# Mutating a minibinder against an HD domain-containing protein

The target was an HD domain-containing protein with this sequence: MSLSERALEILDRYNKTEDVIETTKKFVYEMLGPTPDRGDMLYRYEHSIRVAENGRMIVIAENLPVTDTVVACLLHDVGYRECGDDWRIHPQVSADIAAEYLARIGYDPDMAKEIVLGIGRHNLTDTLPEDMSVFQTTIRDSDDIDRFDIIRIAMAMGSSVHEKTNVEIIESCQKQIDIARWYMTLPRGTKTAKDMMDKELTQRIELLEQIIAQAKKGFE

The starting minibinder had this sequence: DLLALVKALMRRFSGSSSKIGKQILEALKIAASILESMEDKKRTGRDNPKNPASRQEREEDKQTVDQLMSQIKRLLKELARRSRSGGSSRR

Folding the sequences together gives this model.
Amino acid sequence: MSLSERALEILDRYNKTEDVIETTKKFVYEMLGPTPDRGDMLYRYEHSIRVAENGRMIVIAENLPVTDTVVACLLHDVGYRECGDDWRIHPQVSADIAAEYLARIGYDPDMAKEIVLGIGRHNLTDTLPEDMSVFQTTIRDSDDIDRFDIIRIAMAMGSSVHEKTNVEIIESCQKQIDIARWYMTLPRGTKTAKDMMDKELTQRIELLEQIIAQAKKGFE
Amino acid sequence: DLLALVKALMRRFSGSSSKIGKQILEALKIAASILESMEDKKRTGRDNPKNPASRQEREEDKQTVDQLMSQIKRLLKELARRSRSGGSSRR
Repeated sequence: MSLSERALEILDRYNKTEDVIETTKKFVYEMLGPTPDRGDMLYRYEHSIRVAENGRMIVIAENLPVTDTVVACLLHDVGYRECGDDWRIHPQVSADIAAEYLARIGYDPDMAKEIVLGIGRHNLTDTLPEDMSVFQTTIRDSDDIDRFDIIRIAMAMGSSVHEKTNVEIIESCQKQIDIARWYMTLPRGTKTAKDMMDKELTQRIELLEQIIAQAKKGFE
Repeated sequence: DLLALVKALMRRFSGSSSKIGKQILEALKIAASILESMEDKKRTGRDNPKNPASRQEREEDKQTVDQLMSQIKRLLKELARRSRSGGSSRR
């Protein structure tokens, strides 16, 4: 895939660094380019920061590489602006951008390949868990944990004010409960990721059940 | 149309007694629920393309359907493998 002129111009400003985590945060922010009219890109940046913290917590508990995991998680959605409306290709676009970035900052070539694979596979549905390394599955698990975090419920509820009836809220919450229960059946790369995921999904289900109960009060 | 395919598969696995068949049916039910929700939002005009929250919800729903269909495909392959093994392992 060819990188855009915009992406290449940003990439040209990056070279060897002493603080790879902070440099990577800056690079991801610039690539996403959250202008006032692109709040969706600010959402993506902040999401990437939370995913990187999930990855850090998992790998510290598992005694796995911390810096490499944080860098991979920061980069995992870096290509989102370059994808435009074609969000399904963003894992590969992000992987391609990450490969160029890591090369330009002089990252270890073997680890860079592993990071690029993990990013490209973080959303691919055809790759089976047993075909992925623990490093690669940690990126996907870190992303999934953020997807079901309580902050995501707060964001969804803010958009529903004056737009949904109680019946619609109940139906939406029940759909989200069913999805959460299904995600609890999925394998994870580590026990830590599984425990974090199951805790998050349990909390989410309990909250959604309370919302349903409250939406029914006086209308049963 | 994907919803029609999902509903046809739900009919095929309705009443399945095997663990894998039940897993396939449960995934299909969730996929159908999501797809029907998306169709209802289009019909009622609640799928506003300019609302960032509506765009995010639509993308997440599509991503979840993709993952469900991938899991269903894996389970279908496993079911076929067990049928061949069970049918041919009588020696």

All the structures and binding effects described here were predicted by computation, and none was measured.

1. Of the starting design and the R46K/Q56L variant, the better predicted binder was the variant. In a binder loop, Lys46 kept arginine's salt bridge to target Glu168 and its hydrogen bond to the backbone of Glu163. On binder helix 3, Leu56 gave up glutamine's hydrogen bond to target Arg44 but stayed against Tyr43. A nonpolar side chain may suit that aromatic ring, though neither mutation was tested alone. Both were carried forward.

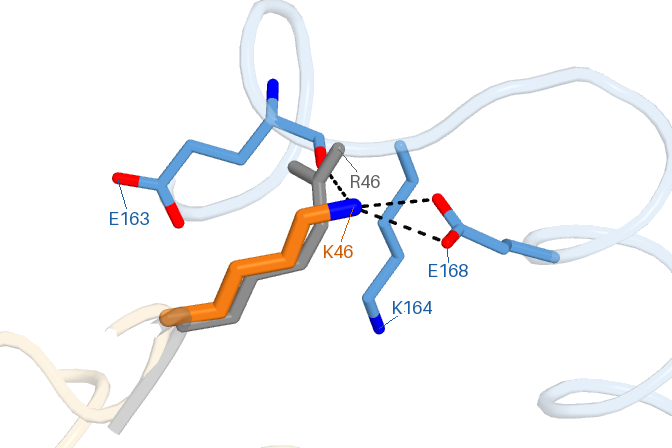
R46K beside target Glu163, Lys164 and Glu168, with the old side chain in gray, the new one in orange and target residues in blue. Only one of the repeated predictions is pictured each time, with dashes for its possible hydrogen bonds; the text goes by what most predictions agree on, which may be fewer bonds.

2. Predicted affinity after R55A/S70R turned out lower than that of the best design so far. On binder helix 3, alanine removed the salt bridge from Arg55 to target Asp40. Arg70 replaced serine's hydrogen bond to target Asp126 with a salt bridge and also bonded to the backbone of Asn123. Losing the Asp40 pairing may have outweighed these gains, but either mutation could have been responsible, and both were dropped.

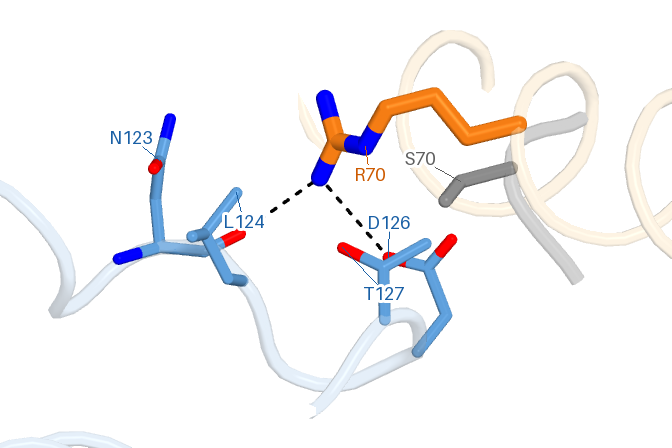
S70R with target Asn123, Leu124, Asp126 and Thr127.

3. E60D was predicted to be hard to tell apart from the best design so far. The binder's Glu60, on helix 3, formed salt bridges with target Arg147 and Arg152, and aspartate kept both despite being a carbon shorter. This positively charged patch seemed to accept either acid. Glu60 stayed.

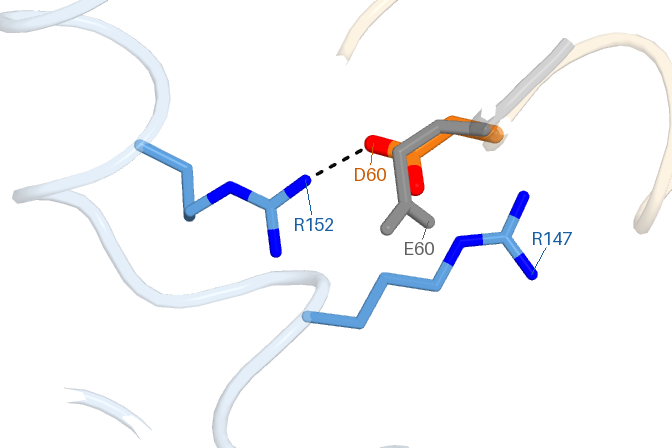
E60D with target Arg147 and Arg152.

4. For E60N, the computed result was parity with the best design so far. Neutral asparagine lost both salt bridges and made a hydrogen bond to target Arg147 instead, while binder Gln63 gained packing against target Asn123. The charge at position 60 therefore looked dispensable, at least with a polar replacement. The mutation was not kept.

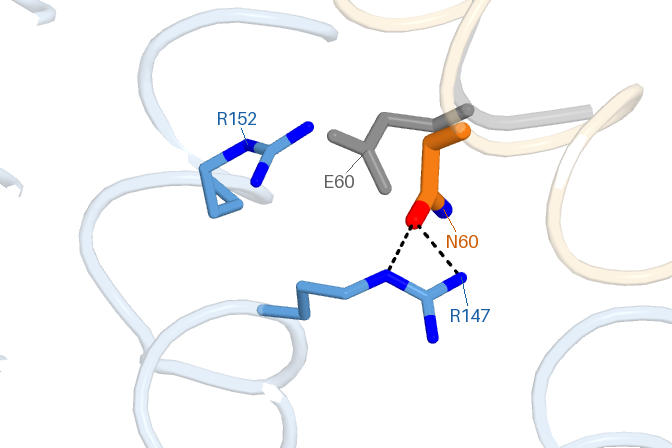
E60N with target Arg147 and Arg152.

5. N51K/L68I left modelled binding about where it was. The binder's loop residue Asn51 had no lasting partner, whereas lysine formed a salt bridge with target Glu163. However, binder Lys46 lost its hydrogen bond to that same residue's backbone, so one contact may simply have replaced another. On helix 3, Ile68 leaned on target Trp182 as leucine had. Neither mutation was retained.

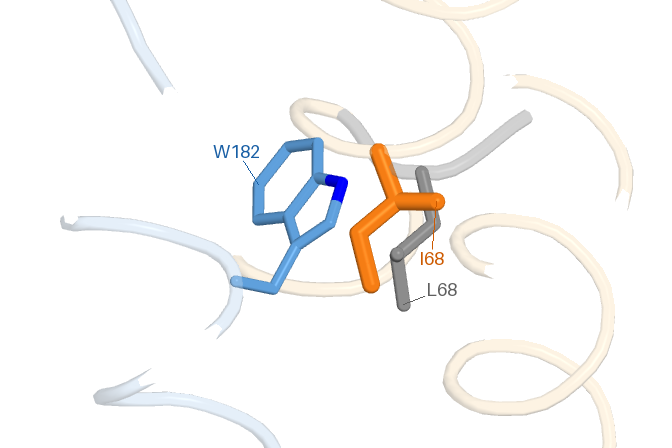
L68I beside target Trp182.

6. Between the I30W variant and the best design so far, the predictions favored the existing design by a wide margin. On binder helix 2, Ile30 had rested against target Asp178 and Trp182. Tryptophan touched Asp178 and Ile179 instead, and the binder shifted on the target. Binder Ile34 lost contact with target Lys175 and Ile179, and Lys46 lost its hydrogen bond to target Glu163. The large ring probably could not fit without displacing its neighbors, and it was discarded.

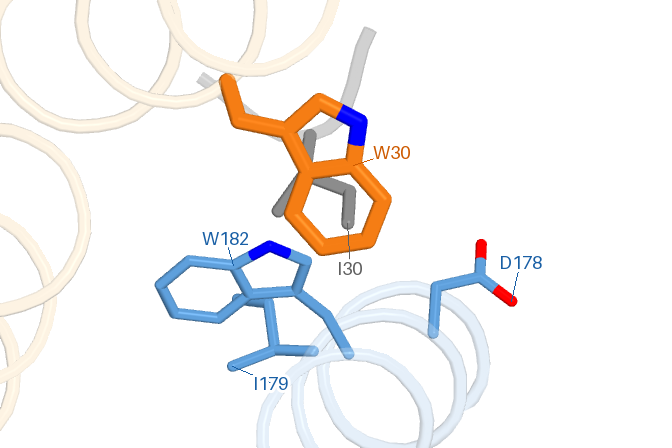
I30W with target Asp178, Ile179 and Trp182.

7. Computed affinity following K62E came out higher. Lys62, on binder helix 3, had only lain against target Trp87. Glutamate preserved that contact and added a hydrogen bond to Trp87 and a salt bridge to its neighbor Arg88. Reversing the charge likely helped because a carboxylate can both accept a hydrogen bond from tryptophan and attract arginine. K62E joined R46K/Q56L in the best design so far.

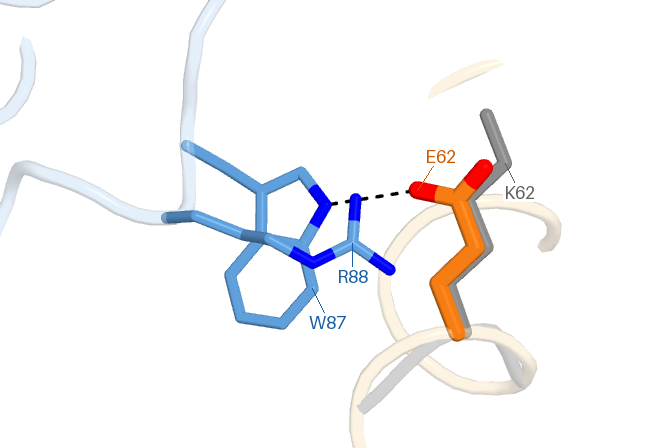
K62E with target Trp87 and Arg88.

8. D66S/R74H looked, in the predictions, much like the best design so far. On binder helix 3, Ser66 gave up aspartate's salt bridge to target Arg88 and only grazed Leu124. His74 met target Leu128 and hydrogen-bonded to Glu130, where arginine had held no stable contact. A loss and a gain may have cancelled, or both may have mattered little. The pair was set aside.

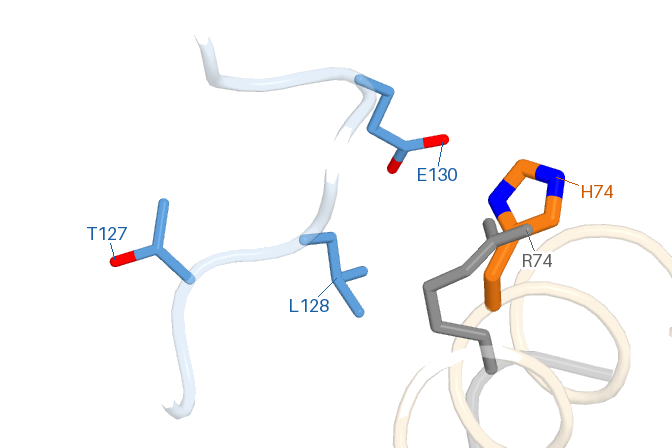
R74H with target Thr127, Leu128 and Glu130.

9. Modelling Q63H gave a draw with the best design so far. On binder helix 3, histidine reproduced glutamine's packing against target Trp87 and Arg147 and its hydrogen bond to Asn123, then added a bond to Arg147. Nearby, binder Thr64 lost its bond to target Arg147, and binder Gln67 lost its hold on target Tyr183, perhaps offsetting the addition. Gln63 remained.

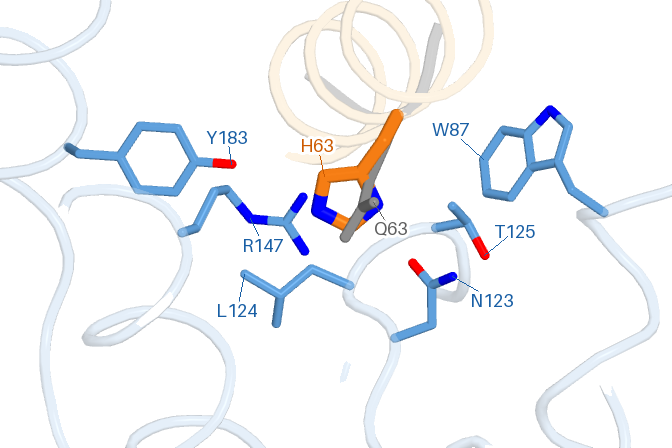
Q63H among target residues including Trp87, Asn123, Arg147 and Tyr183.

10. T64I/Q71H, both on binder helix 3, made no clear difference to predicted binding. Isoleucine kept threonine's contact with target Ile179 but, having no hydroxyl, lost the hydrogen bond to Arg147. Binder Gln63 picked up a bond to that arginine, which may have compensated. His71 sat against target Trp182 as glutamine had. Neither mutation went forward.

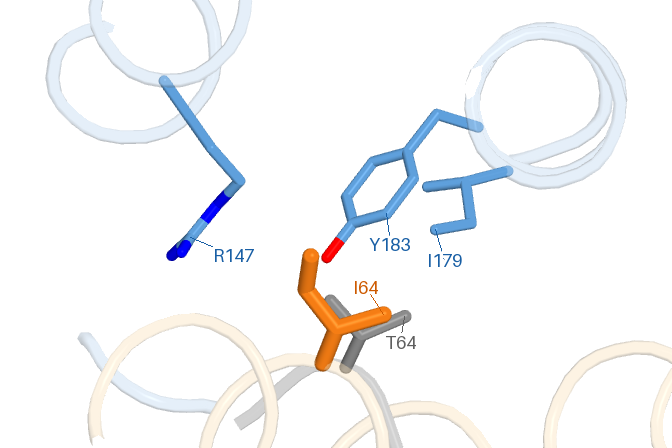
T64I with target Arg147, Ile179 and Tyr183.

11. Of the A27L/R74Q variant and the best design so far, neither was the better predicted binder. On binder helix 2, Leu27 turned alanine's glancing contact with target Trp182 into fuller packing, but binder Ile30 lost touch with that ring, suggesting an exchange of nonpolar contacts. Gln74, replacing an arginine with no steady partner, merely brushed target Thr125 and Leu128. Both mutations were left behind.

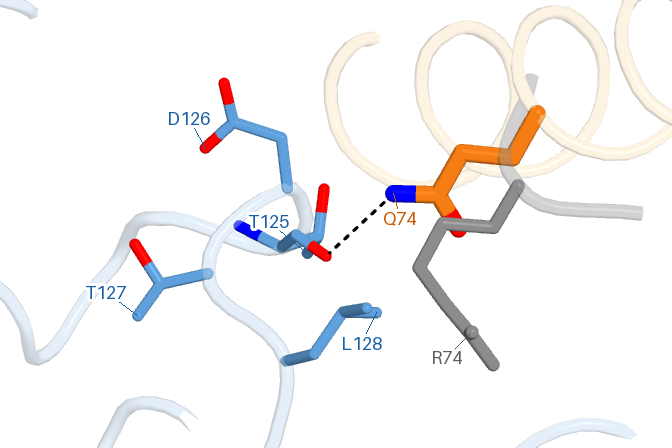
R74Q with target Thr125, Asp126, Thr127 and Leu128.

12. Expected affinity after E57I was essentially unchanged. Glu57 on binder helix 3 had paired with target Lys175 in the starting design, but had no persistent contact by this stage. Isoleucine found a nonpolar partner in target Ala156, whose lone methyl group may have offered too little surface to matter. Glu57 was kept.

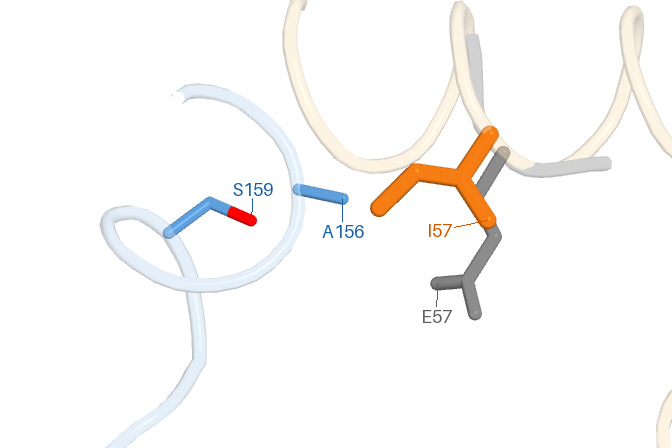
E57I with target Ala156 and Ser159.

13. Q67D was predicted to bind more tightly than the best design so far. On binder helix 3, Gln67 had hydrogen-bonded to target Arg147 and Tyr183. Aspartate kept the bond and packing with Tyr183, formed a salt bridge with Arg147 and gained contact with Trp182. It also sat near the like charge of target Asp144, but the new interactions apparently outweighed any repulsion. Q67D was carried forward.

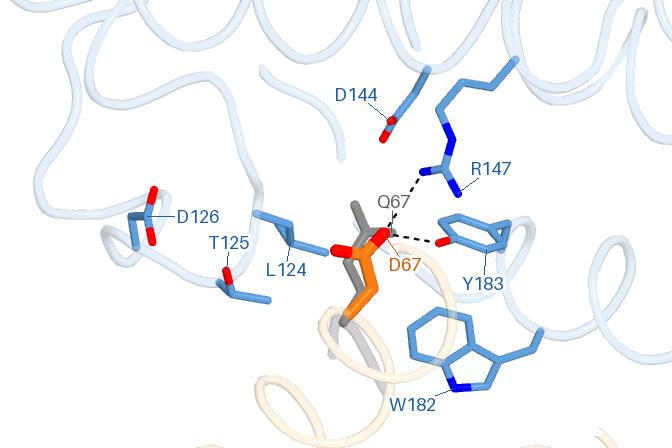
Q67D among target residues including Asp144, Arg147, Trp182 and Tyr183.

14. For Q63R/R74F, computed binding was level with the best design so far. On binder helix 3, Arg63 retained glutamine's contacts and added salt bridges to target Asp143 and Asp144, but brought a positive charge close to Arg147. Binder Arg74, which now touched target Leu128 and paired with Glu130, lost both contacts on becoming phenylalanine. These costs may have balanced the new bridges, and the pair was not adopted.

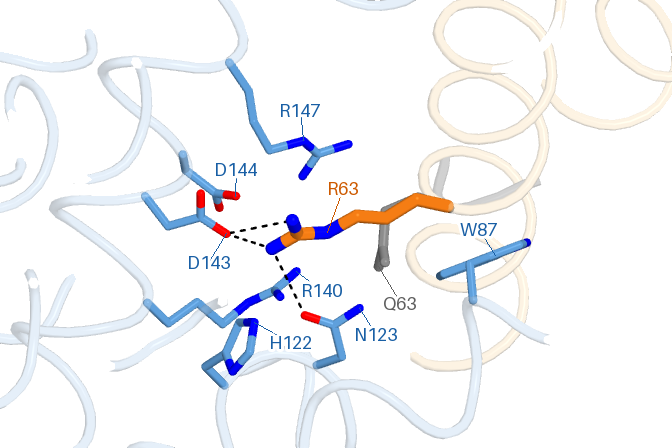
Q63R among target residues including Trp87, Asn123, Asp143, Asp144 and Arg147.

15. D61A neither strengthened nor weakened predicted binding appreciably. Asp61 on binder helix 3 had begun with a salt bridge to target Lys175, but scarcely reached it in the best design so far. Alanine made no stable contact, so there was probably little to lose or gain. Asp61 stayed in place.

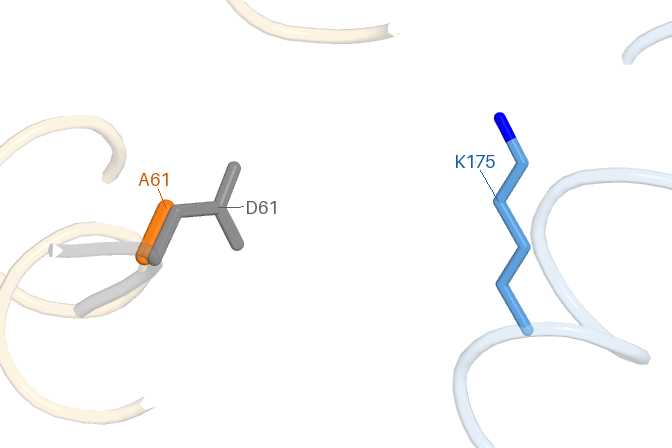
D61A near target Lys175.

16. Between S70K and the best design so far, the predictions picked no winner. The small Ser70 on binder helix 3 nestled against target Thr125, while the longer lysine only skimmed Asn123 and Thr125 and found no acidic partner. Binder Arg74 also lost its salt bridge to target Glu130, seemingly at little cost. Serine was retained.

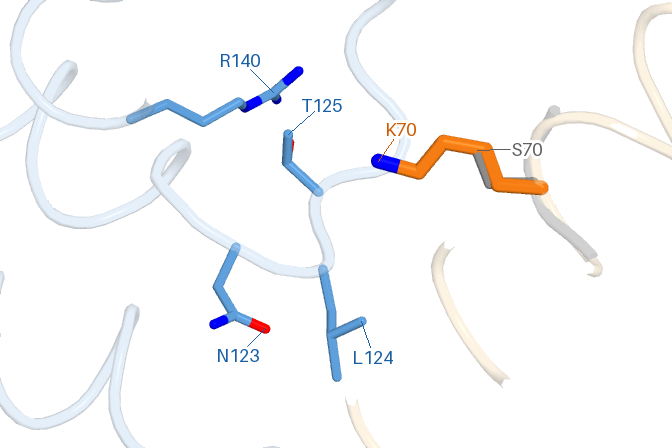
S70K with target Asn123, Leu124, Thr125 and Arg140.

17. Modelled affinity following S83R turned out about the same. Position 83 lay far along binder helix 3, where neither serine nor arginine engaged the target, so the added charge presumably had nothing to act on. The mutation was not taken up.

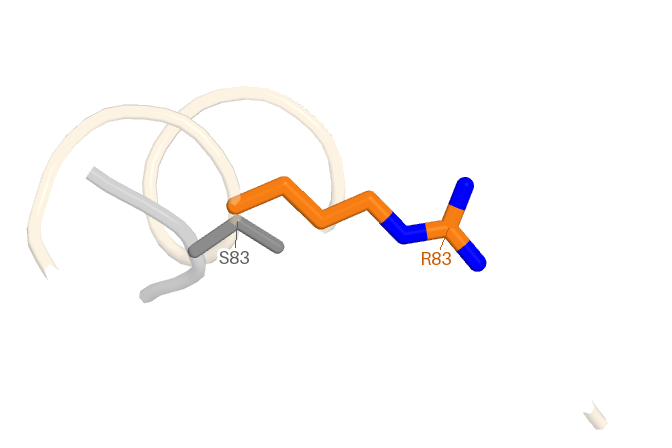
S83R, with no target residue close enough to be drawn.

18. I30L was predicted to be roughly indistinguishable from the best design so far. On binder helix 2, leucine preserved isoleucine's contacts with target Asp178 and Trp182 and also reached Ile179. Set beside I30W, this suggested that the site tolerated a change of shape at the same size much better than a bulky ring. Ile30 was kept.

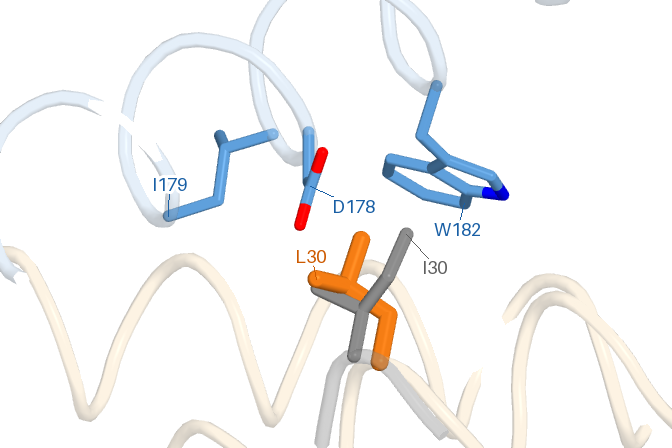
I30L with target Asp178, Ile179 and Trp182.

The best design overall carried R46K/Q56L/K62E/Q67D. It was predicted to bind far better than the starting design, and its interface was modelled with confidence.

Its sequence was: DLLALVKALMRRFSGSSSKIGKQILEALKIAASILESMEDKKRTGKDNPKNPASRLEREEDEQTVDDLMSQIKRLLKELARRSRSGGSSRR

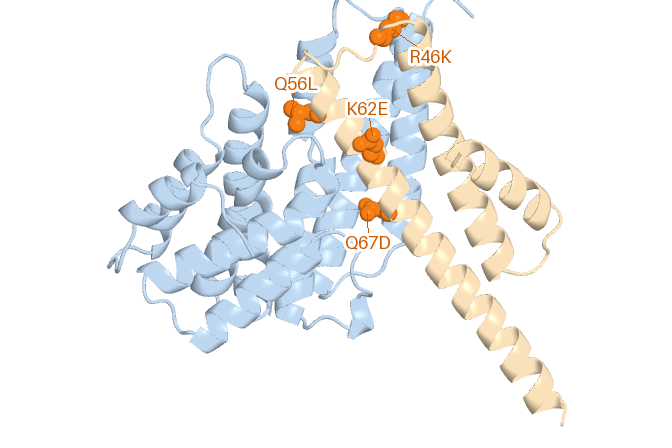
The final complex, with the target in pale blue, the binder in pale orange and the side chains that differ from the start as orange spheres.

Against this target, the predictions favored a binder whose helix 3 presented acidic side chains to arginines with aromatic neighbors. The clearest cases were binder Glu62, beside target Trp87 and Arg88, and binder Asp67, against target Arg147, Trp182 and Tyr183, since each helped as a single mutation. In the final model, Glu62 held on to Trp87 while binder Asp66 supplied the salt bridge to Arg88. Binder Glu59, Glu60 and Gln63 extended this polar network to target Tyr80, Arg152 and Asn123, respectively, although positions 60 and 63 accepted other polar residues.

The predictions also favored medium-sized nonpolar side chains at binder positions 30, 34 and 68, covering target Ile179 and Trp182, with leucine and isoleucine about equally suitable at 30 and 68. Binder Leu56 against target Tyr43 and binder Lys46 near target Glu168 were favored as a pair.

The main thing to avoid was a ring as bulky as tryptophan at binder position 30. Removing binder Arg55, the partner of target Asp40, while placing arginine at position 70 was also disfavored. Extra contacts alone were a poor guide to predicted binding, since a new one often came with the loss of another.